# A helical minibinder against a Panacea domain protein

A tryptophan on one of the target's helices is the landmark of this site, offering a broad ring to pack against and an NH for hydrogen bonding. The target is a Panacea domain-containing protein from Succinimonas sp. (the sequence may cover just one domain), and the binder is a two-helix protein of 63 residues. Every structure here, and every gain, loss or tie, is estimated by computation rather than measured.

Target: MECTEKYSAFTVANWFIERSKLAENEGGDRLSLLKLLKLMYYAEGTFLAYDRGSLFKEQFIAWQHGPILYSVWKRFTNTPYDLSFTDSEKSEFREISEEDVELLENVYQTFGTYSAWGLRNLTHGERPWIEATDNGRVMNREISRDSIRDYFKHNYIE

Starting binder: DEDDLKQVLERQLRGTLESIDRIRREIAEADRRGDGPRRRRLERFLDELERDAADIRRDLERA

Co-folded model of the target and the binder:
């Protein structure tokens, strides 16, 4: 039985949250829940396309405003301001390897310059979300990892 | 659930409006410095953010 996840969703979410604090977001917005969820989606696709394995055990779900991980949505949906995890939560997070951090940094540099709504719009034009939603007709369907991998290999890894 | 989405979108709208204000100030600074290329890049991004804000408002009115 093969492991299908490298890190918990919260571990990777925390990495993006901490990364965004090191550099103020110019040209748009601070890291919002919407933007966090999209960056995590692009991270999953990038890791799958480079054959680094799936980042997350949880599958992305296609919602009206793009792909989400429900656990991260639930954790932060009632958070009124800056996103953060408690020190107790952080003590549970496994260290992300240096090799994987390099790839996450590339994801952040590539997609972190988009606005949150810009990333949401980007996903609406891409096959994984379009297929999962039947061209926007239905929501709440899982987005297949194979669909994400194939799309990212063809469109982001040249 | 629907109230949660509305609250998240309201936070997103507020953040977008704050970014619009910041970018307007950066455009004014680029003008003072005579930095035409930077001003034009910022103006394109401002246009995008203003469209984002309008889109988010429409979604909130439908919810």
């Amino acid at each position: 039985m093969e492991c299908t996840e490298k890190y918990s969703a919260f571990t990777v979410a925390n990495w993006f949250i901490e990364r965004s604090k090191l550099a103020e977001n110019e040209g748009g917005d601070r890291l919002s829940l919407l933007k966090l969820l999209k960056l995590m989606y692009y991270a999953e696709g990038t890791f799958l396309a480079y054959d680094r394995g799936s980042l997350f055990k949880e599958q992305f779900i296609a919602w009206q405003h793009g792909p989400i991980l429900y656990s991260v949505w639930k954790r932060f949906t009632n958070t009124p301001y800056d996103l953060s995890f408690t020190d107790s939560e952080k003590s549970e997070f496994r260290e992300i390897s240096e090799e994987d951090v390099e790839l996450l940094e590339n994801v952040y540099q590539t997609f972190g310059t988009y606005s949150a709504w810009g990333l949401r719009n980007l996903t609406h034009g891409e096959r994984p979300w379009i297929e999962a939603t039947d061209n926007g007709r239905v929501m709440n369907r899982e987005i297949s990892r194979d669909s994400i991998r194939d799309y990212f290999k063809h469109n982001y890894i040249e | 659930d629907e109230d949660d989405l509305k609250q998240v979108l309201e936070r997103q709208l507020r953040g977008t409006l704050e970014s619009i204000d910041r970018i307007r100030r950066e455009i004014a600074e680029a003008d003072r410095r005579g930095d035409g290329p930077r001003r034009r890049r910022l103006e394109r991004f401002l246009d995008e953010l203003e469209r984002d804000a309008a889109d988010i408002r429409r979604d909130l009115e439908r919810a």

Each step mutates the current lead, initially the starting binder, and is judged against it.

## The middle of the interface

The first step combines Gln12→His, Ser19→Asn, Arg22→Leu and Ile56→Phe. On the target, Gln12 hydrogen-bonds to Ser32 and touches Leu34, Ser19 grazes Gly28 and Asp29, Arg22 bonds to the Gly28 backbone, and Ile56 rests on Trp117. The calculation strongly disfavors the set and yields no reliable complex. Lost hydrogen bonds or crowding by the new rings could be responsible.

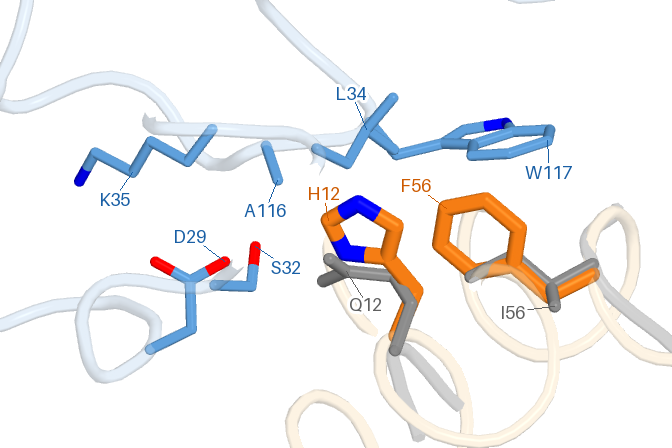
Gln12→His and Ile56→Phe, overlaid on the earlier pose near target Ser32, Leu34 and Trp117, with old side chains gray, new ones orange and target residues blue. These views use one predicted model apiece and draw its polar contacts as dashes; the description keeps to bonds found in a majority of the models.

Leu9→His and Phe45→Leu alter binder residues that lie against the target's His65 and Gly28, respectively. The pair is expected to hurt badly, and the binder's placement becomes uncertain. One nonpolar contact turns polar and the other shrinks, so either could be the cause.

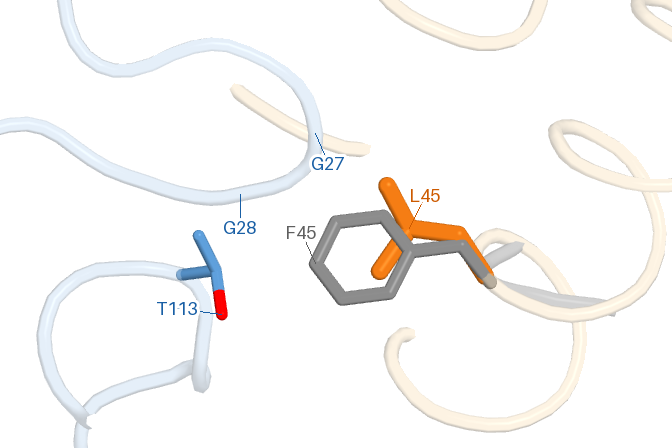
Phe45→Leu, overlaid on the earlier pose beside target Gly27, Gly28 and Thr113.

## Trp73 and the Pro80 loop

Asp4→Tyr comes with Arg11→Ile. Asp4 only brushes the target near Trp73, while Arg11 bonds to the target backbone at Phe76, Thr77 and Thr79 and touches Pro80. This step is heavily disfavored. Tyr4 meets target Trp63 and Trp73, and Ile11 meets Pro80 and Tyr81, but the binder's Val8 leaves Trp73 and Thr77, and its Asp59 loses a bond to His65. The new side chains may push the binder out of register.

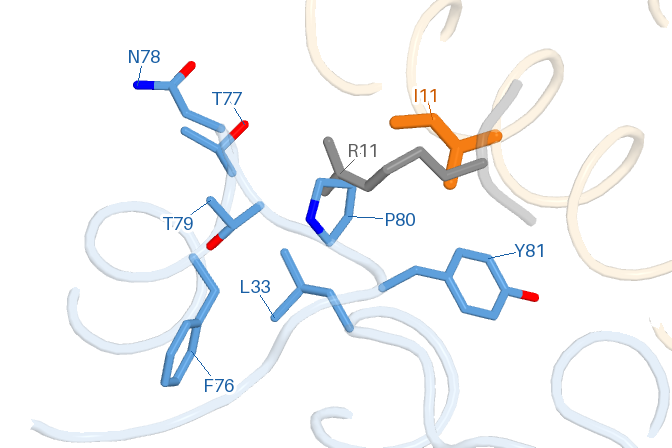
Arg11→Ile beside the target segment from Phe76 to Tyr81.

Arg11→Ala removes the same backbone-bonding arginine, and Arg14→Glu changes a residue with no steady partner. The calculation favors the pair, which becomes the current lead. Ala11 sits against target Pro80 and Tyr81, while Glu14 still has no steady contact. The arginine's bonds are evidently dispensable. A small residue may suit this spot, or the reduced positive charge may help.

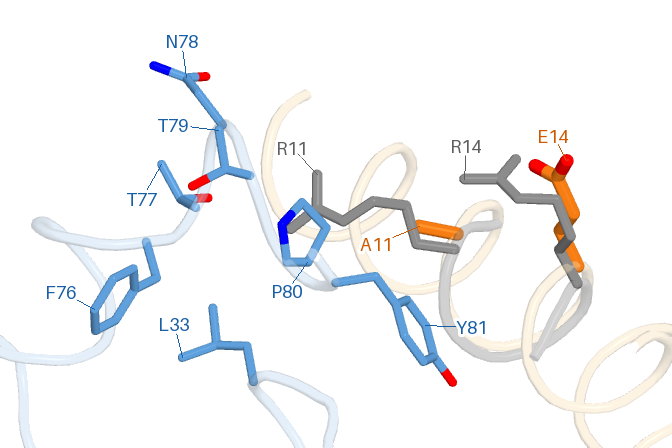
Arg11→Ala and Arg14→Glu, with target Thr77, Pro80 and Tyr81.

Asp4→Glu and Gln7→Arg lengthen one residue that skims target Trp73 and Thr77 and another with no regular contact. The calculation is indifferent, and the lead stands. Glu4 bonds to target Trp73 and forms a salt bridge with Lys74, and Arg7 bonds to Asn78. Such exposed bonds may barely repay the water they displace.

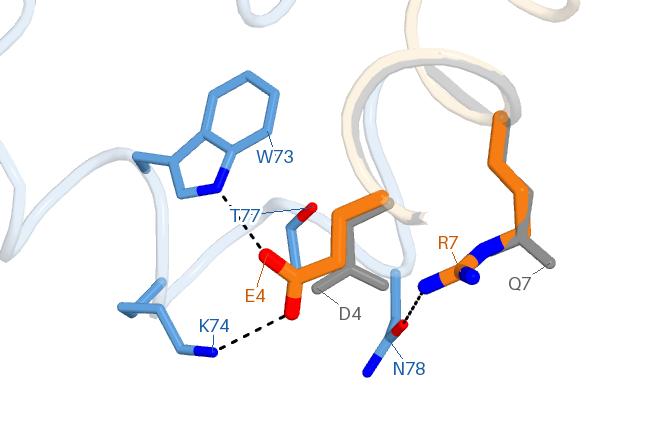
Asp4→Glu and Gln7→Arg near target Trp73, Lys74 and Asn78.

## Around Trp117

Asp52→Val and Asp55→Ala replace two aspartates lying against the target's Trp117, of which Asp52 also bonds to Ser115. The step is expected to hurt severely, and no dependable pose emerges. The surroundings of the ring seem to need polar partners, although the two mutations cannot be separated.

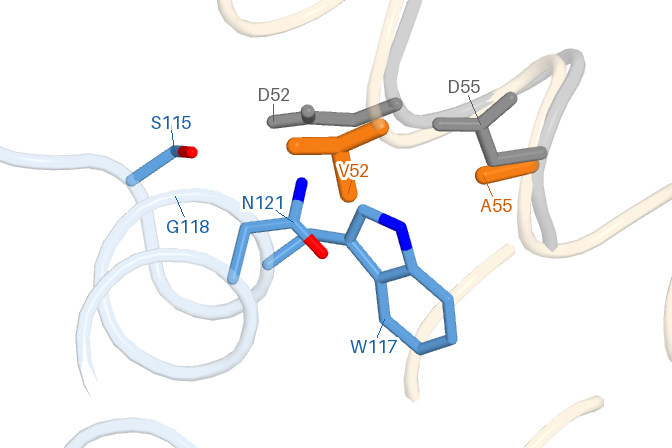
Asp52→Val and Asp55→Ala, overlaid on the earlier pose near target Ser115, Trp117 and Asn121.

Next, the binder's Glu26→Met accompanies Asp55→Glu. The old residues graze target Gly27 and lean on Trp117, respectively. These mutations are expected to help, and both join the lead. Met26 covers Gly27, while Glu55 keeps the ring contact and adds hydrogen bonds to target Trp117 and Asn121. The longer acid probably reaches donors that aspartate misses, and methionine may also suit the exposed glycine backbone.

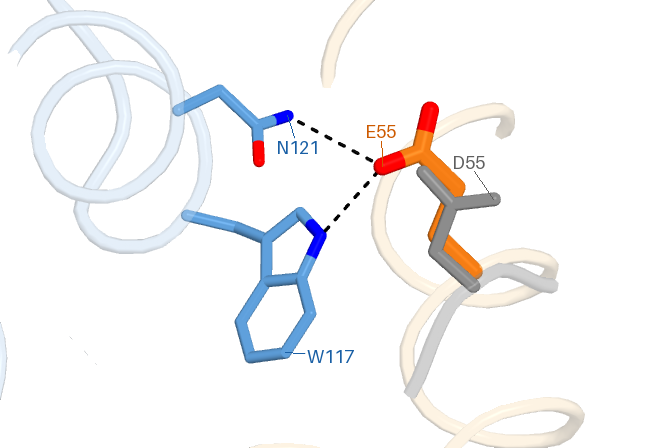
Asp55→Glu with target Trp117 and Asn121.

## The Gly27–Ser32 loop and its flanks

Gly15→Arg adds a side chain where the binder hardly reaches target Tyr81, and Arg22→Gln replaces a donor to the target backbone at Glu24 and Gly28. The result is strongly disfavored. Arg15 contacts the loop but brings its charge close to the target's Arg30, and Gln22 keeps only the Glu24 bond. Repulsion and the lost bond are both plausible causes.

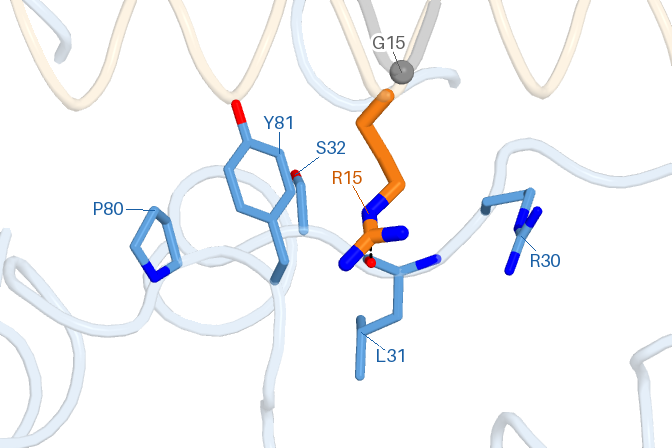
Gly15→Arg among target Arg30, Leu31 and Ser32.

Gln7→Arg returns with Gly15→Ile, Glu48→Lys and Glu50→Ala. Of the old residues, only Glu48 engages the target appreciably, bonding to Ser115. The calculation favors the combination, and all four are carried forward. Arg7 bonds to target Thr77 and Asn78 and touches Pro80, Ile15 packs against Arg30 and Ser32, and Lys48 and Ala50 have no steady partners. Isoleucine plausibly fills a gap without arginine's repulsion, though its share of the gain is unknown.

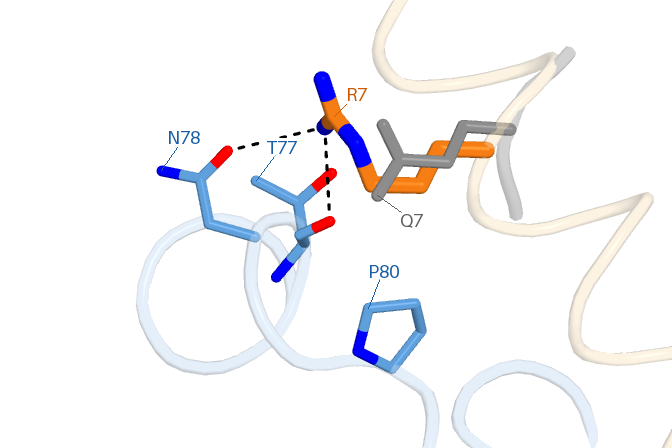
Gln7→Arg beside target Thr77, Asn78 and Pro80.

Leu5→Met, Arg7→Asp, Glu10→Ala and Phe45→Val follow together. On the target, Leu5 touches His65, Arg7 holds Thr77 and Asn78, Glu10 skims Tyr81, and Phe45 covers Gly28, Asp29 and Ser115. The set is expected to hurt. Met5 extends to Trp63 and Trp73, but Asp7, Ala10 and Val45 make only glancing contact. Losing the broad phenyl ring is one likely cost.

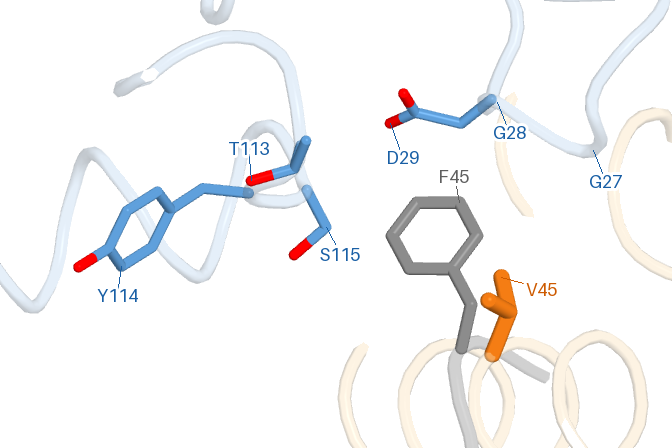
Phe45→Val near target Gly28, Asp29 and Ser115.

Arg7→Thr also removes the bonds to target Thr77 and Asn78, while Leu42→His changes a residue resting on Gly27. The step is expected neither to help nor to hurt, and is not kept. Both new residues scarcely reach the target, and the binder's Arg22 gains a salt bridge to Glu24. Arg7 therefore looks optional despite its bonds.

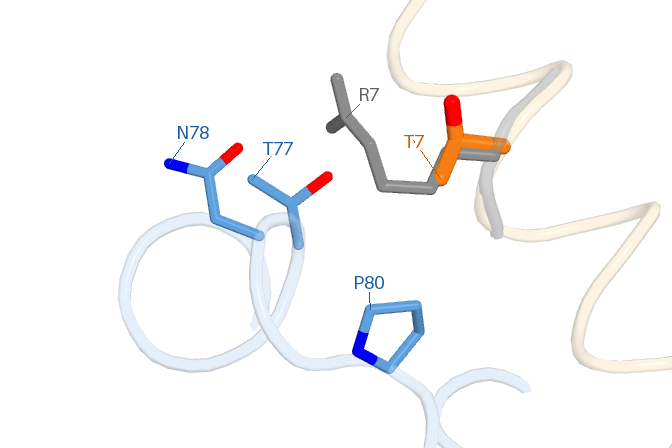
Arg7→Thr near target Thr77, Asn78 and Pro80.

## The His65 end

Glu55→Ala and Asp59→Arg replace acids that rest on the target's Trp117 and bond to Trp117 and His65, respectively. The calculation disfavors this sharply and finds no trustworthy arrangement. Both hydrogen-bond acceptors are gone, and the new arginine might be repelled by the target's Arg120.

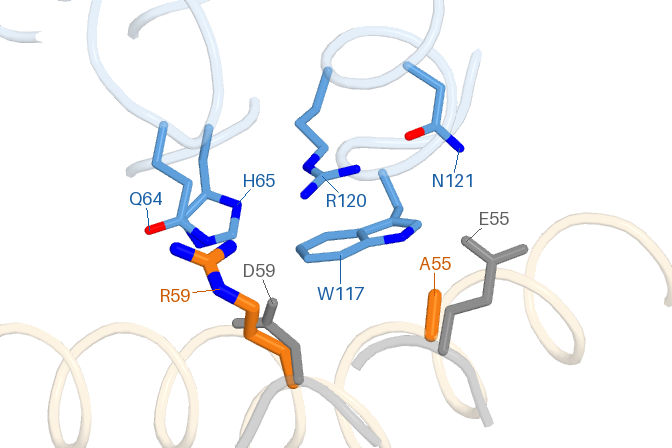
Asp59→Arg and Glu55→Ala, overlaid on the earlier pose near target His65, Trp117 and Arg120.

Leu5→Val shortens a contact with target His65, and Glu18→Gln neutralizes a salt bridge to Arg30. The outcome is about level, so the lead is unchanged. Val5 rests on target Trp73 instead, and Gln18 hydrogen-bonds to Arg30. Each seems to find an adequate substitute interaction.

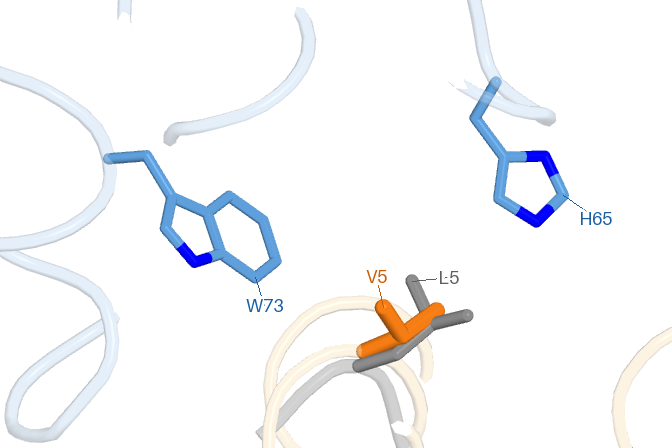
Leu5→Val with target His65 and Trp73.

## Ser32, Leu34 and the neighboring loop

Gln12→Ile removes the hydrogen bond to target Ser32, and Arg38→Glu breaks a salt bridge with the target's Glu26. The calculation shows no real preference, and neither mutation is adopted. Ile12 packs against Ser32 and Leu34, while Glu38 is nearly out of contact. Packing may replace the glutamine's bond, and new polar contacts from the binder's Arg22, Lys48 and Asp52 may also compensate.

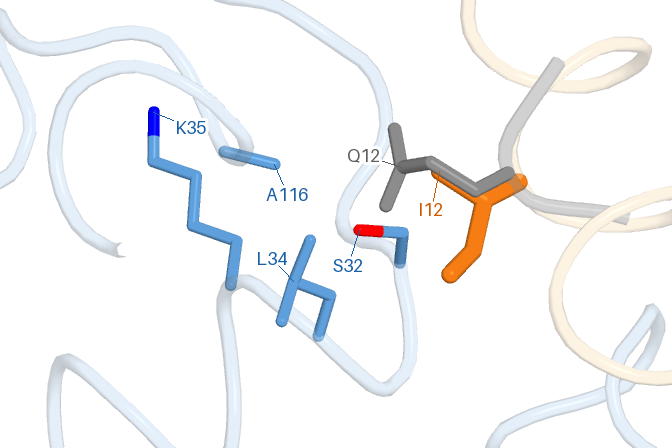
Gln12→Ile beside target Ser32 and Leu34.

Leu5→Glu, Gln12→Tyr, Phe45→Met and Asp52→Lys alter the contacts with target His65, Ser32, the Gly28 loop and Ser115, respectively. Together they are expected to hurt greatly, leaving the pose unresolved. Tyrosine may be too bulky beside Leu34, and lysine cannot accept hydrogen bonds as aspartate does, but neither effect is isolated.

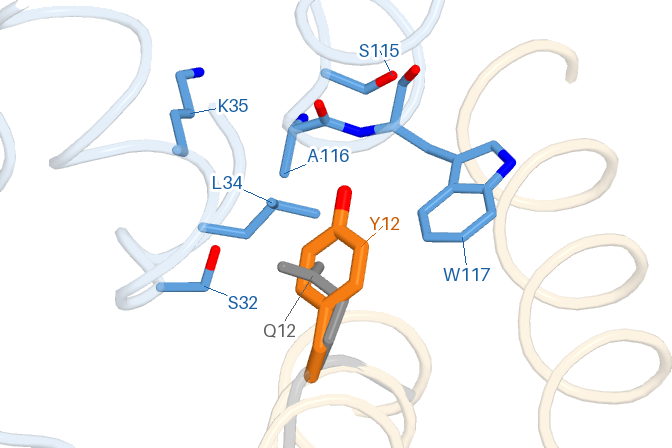
Gln12→Tyr, overlaid on the earlier pose near target Ser32, Leu34 and Trp117.

Leu5→Ile changes the His65 contact, and Ser19→Trp replaces a small residue that touches target Asp29 and bonds to the Arg30 backbone. The pair is strongly disfavored, with no credible complex. Since position 5 tolerates the similarly branched valine, the likelier cause is a tryptophan too large to fit against the loop.

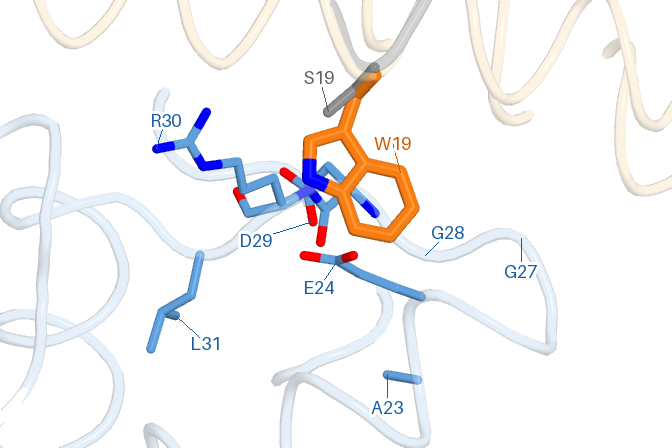
Ser19→Trp, overlaid on the earlier pose beside target Gly28, Asp29 and Arg30.

## The whole interface

The best design carries Gln7→Arg, Arg11→Ala, Arg14→Glu, Gly15→Ile, Glu26→Met, Glu48→Lys, Glu50→Ala and Asp55→Glu. The calculation favors it by a wide margin over the start and models its interface with confidence.

Final binder: DEDDLKRVLEAQLEITLESIDRIRRMIAEADRRGDGPRRRRLERFLDKLARDAAEIRRDLERA

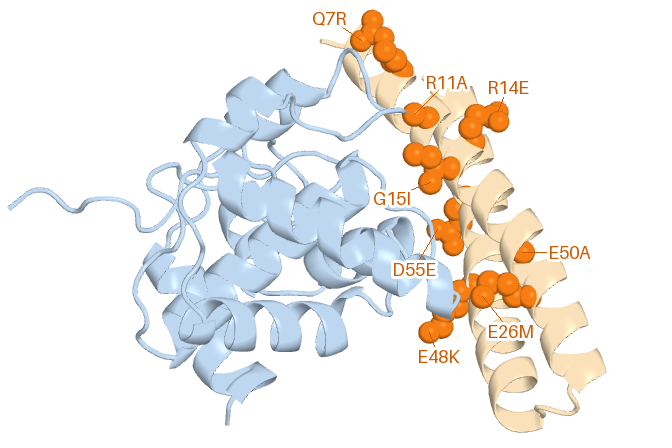
The final complex, with the target pale blue, the binder pale orange and the mutated side chains as orange spheres.

Around the target's Trp117, Ser115 and His65, the predictions favor acids at binder positions 52, 55 and 59, with nonpolar support from Leu9 and Ile56. Along the target's Gly27–Ser32 loop, they favor nonpolar Ile15, Met26 and Phe45, a small serine at 19 and a backbone-bonding arginine at 22. Alanine at 11 suits the target's Pro80 and Tyr81, while binder positions 5, 7, 12 and 18 allow some variation.

The changes to avoid are removal of the acids around Trp117, positive charge facing the target's Arg30, aromatic rings at binder positions 12 or 19, and replacement of Phe45 with a smaller residue. Because every step changes several residues, these preferences remain inferences about predicted binding.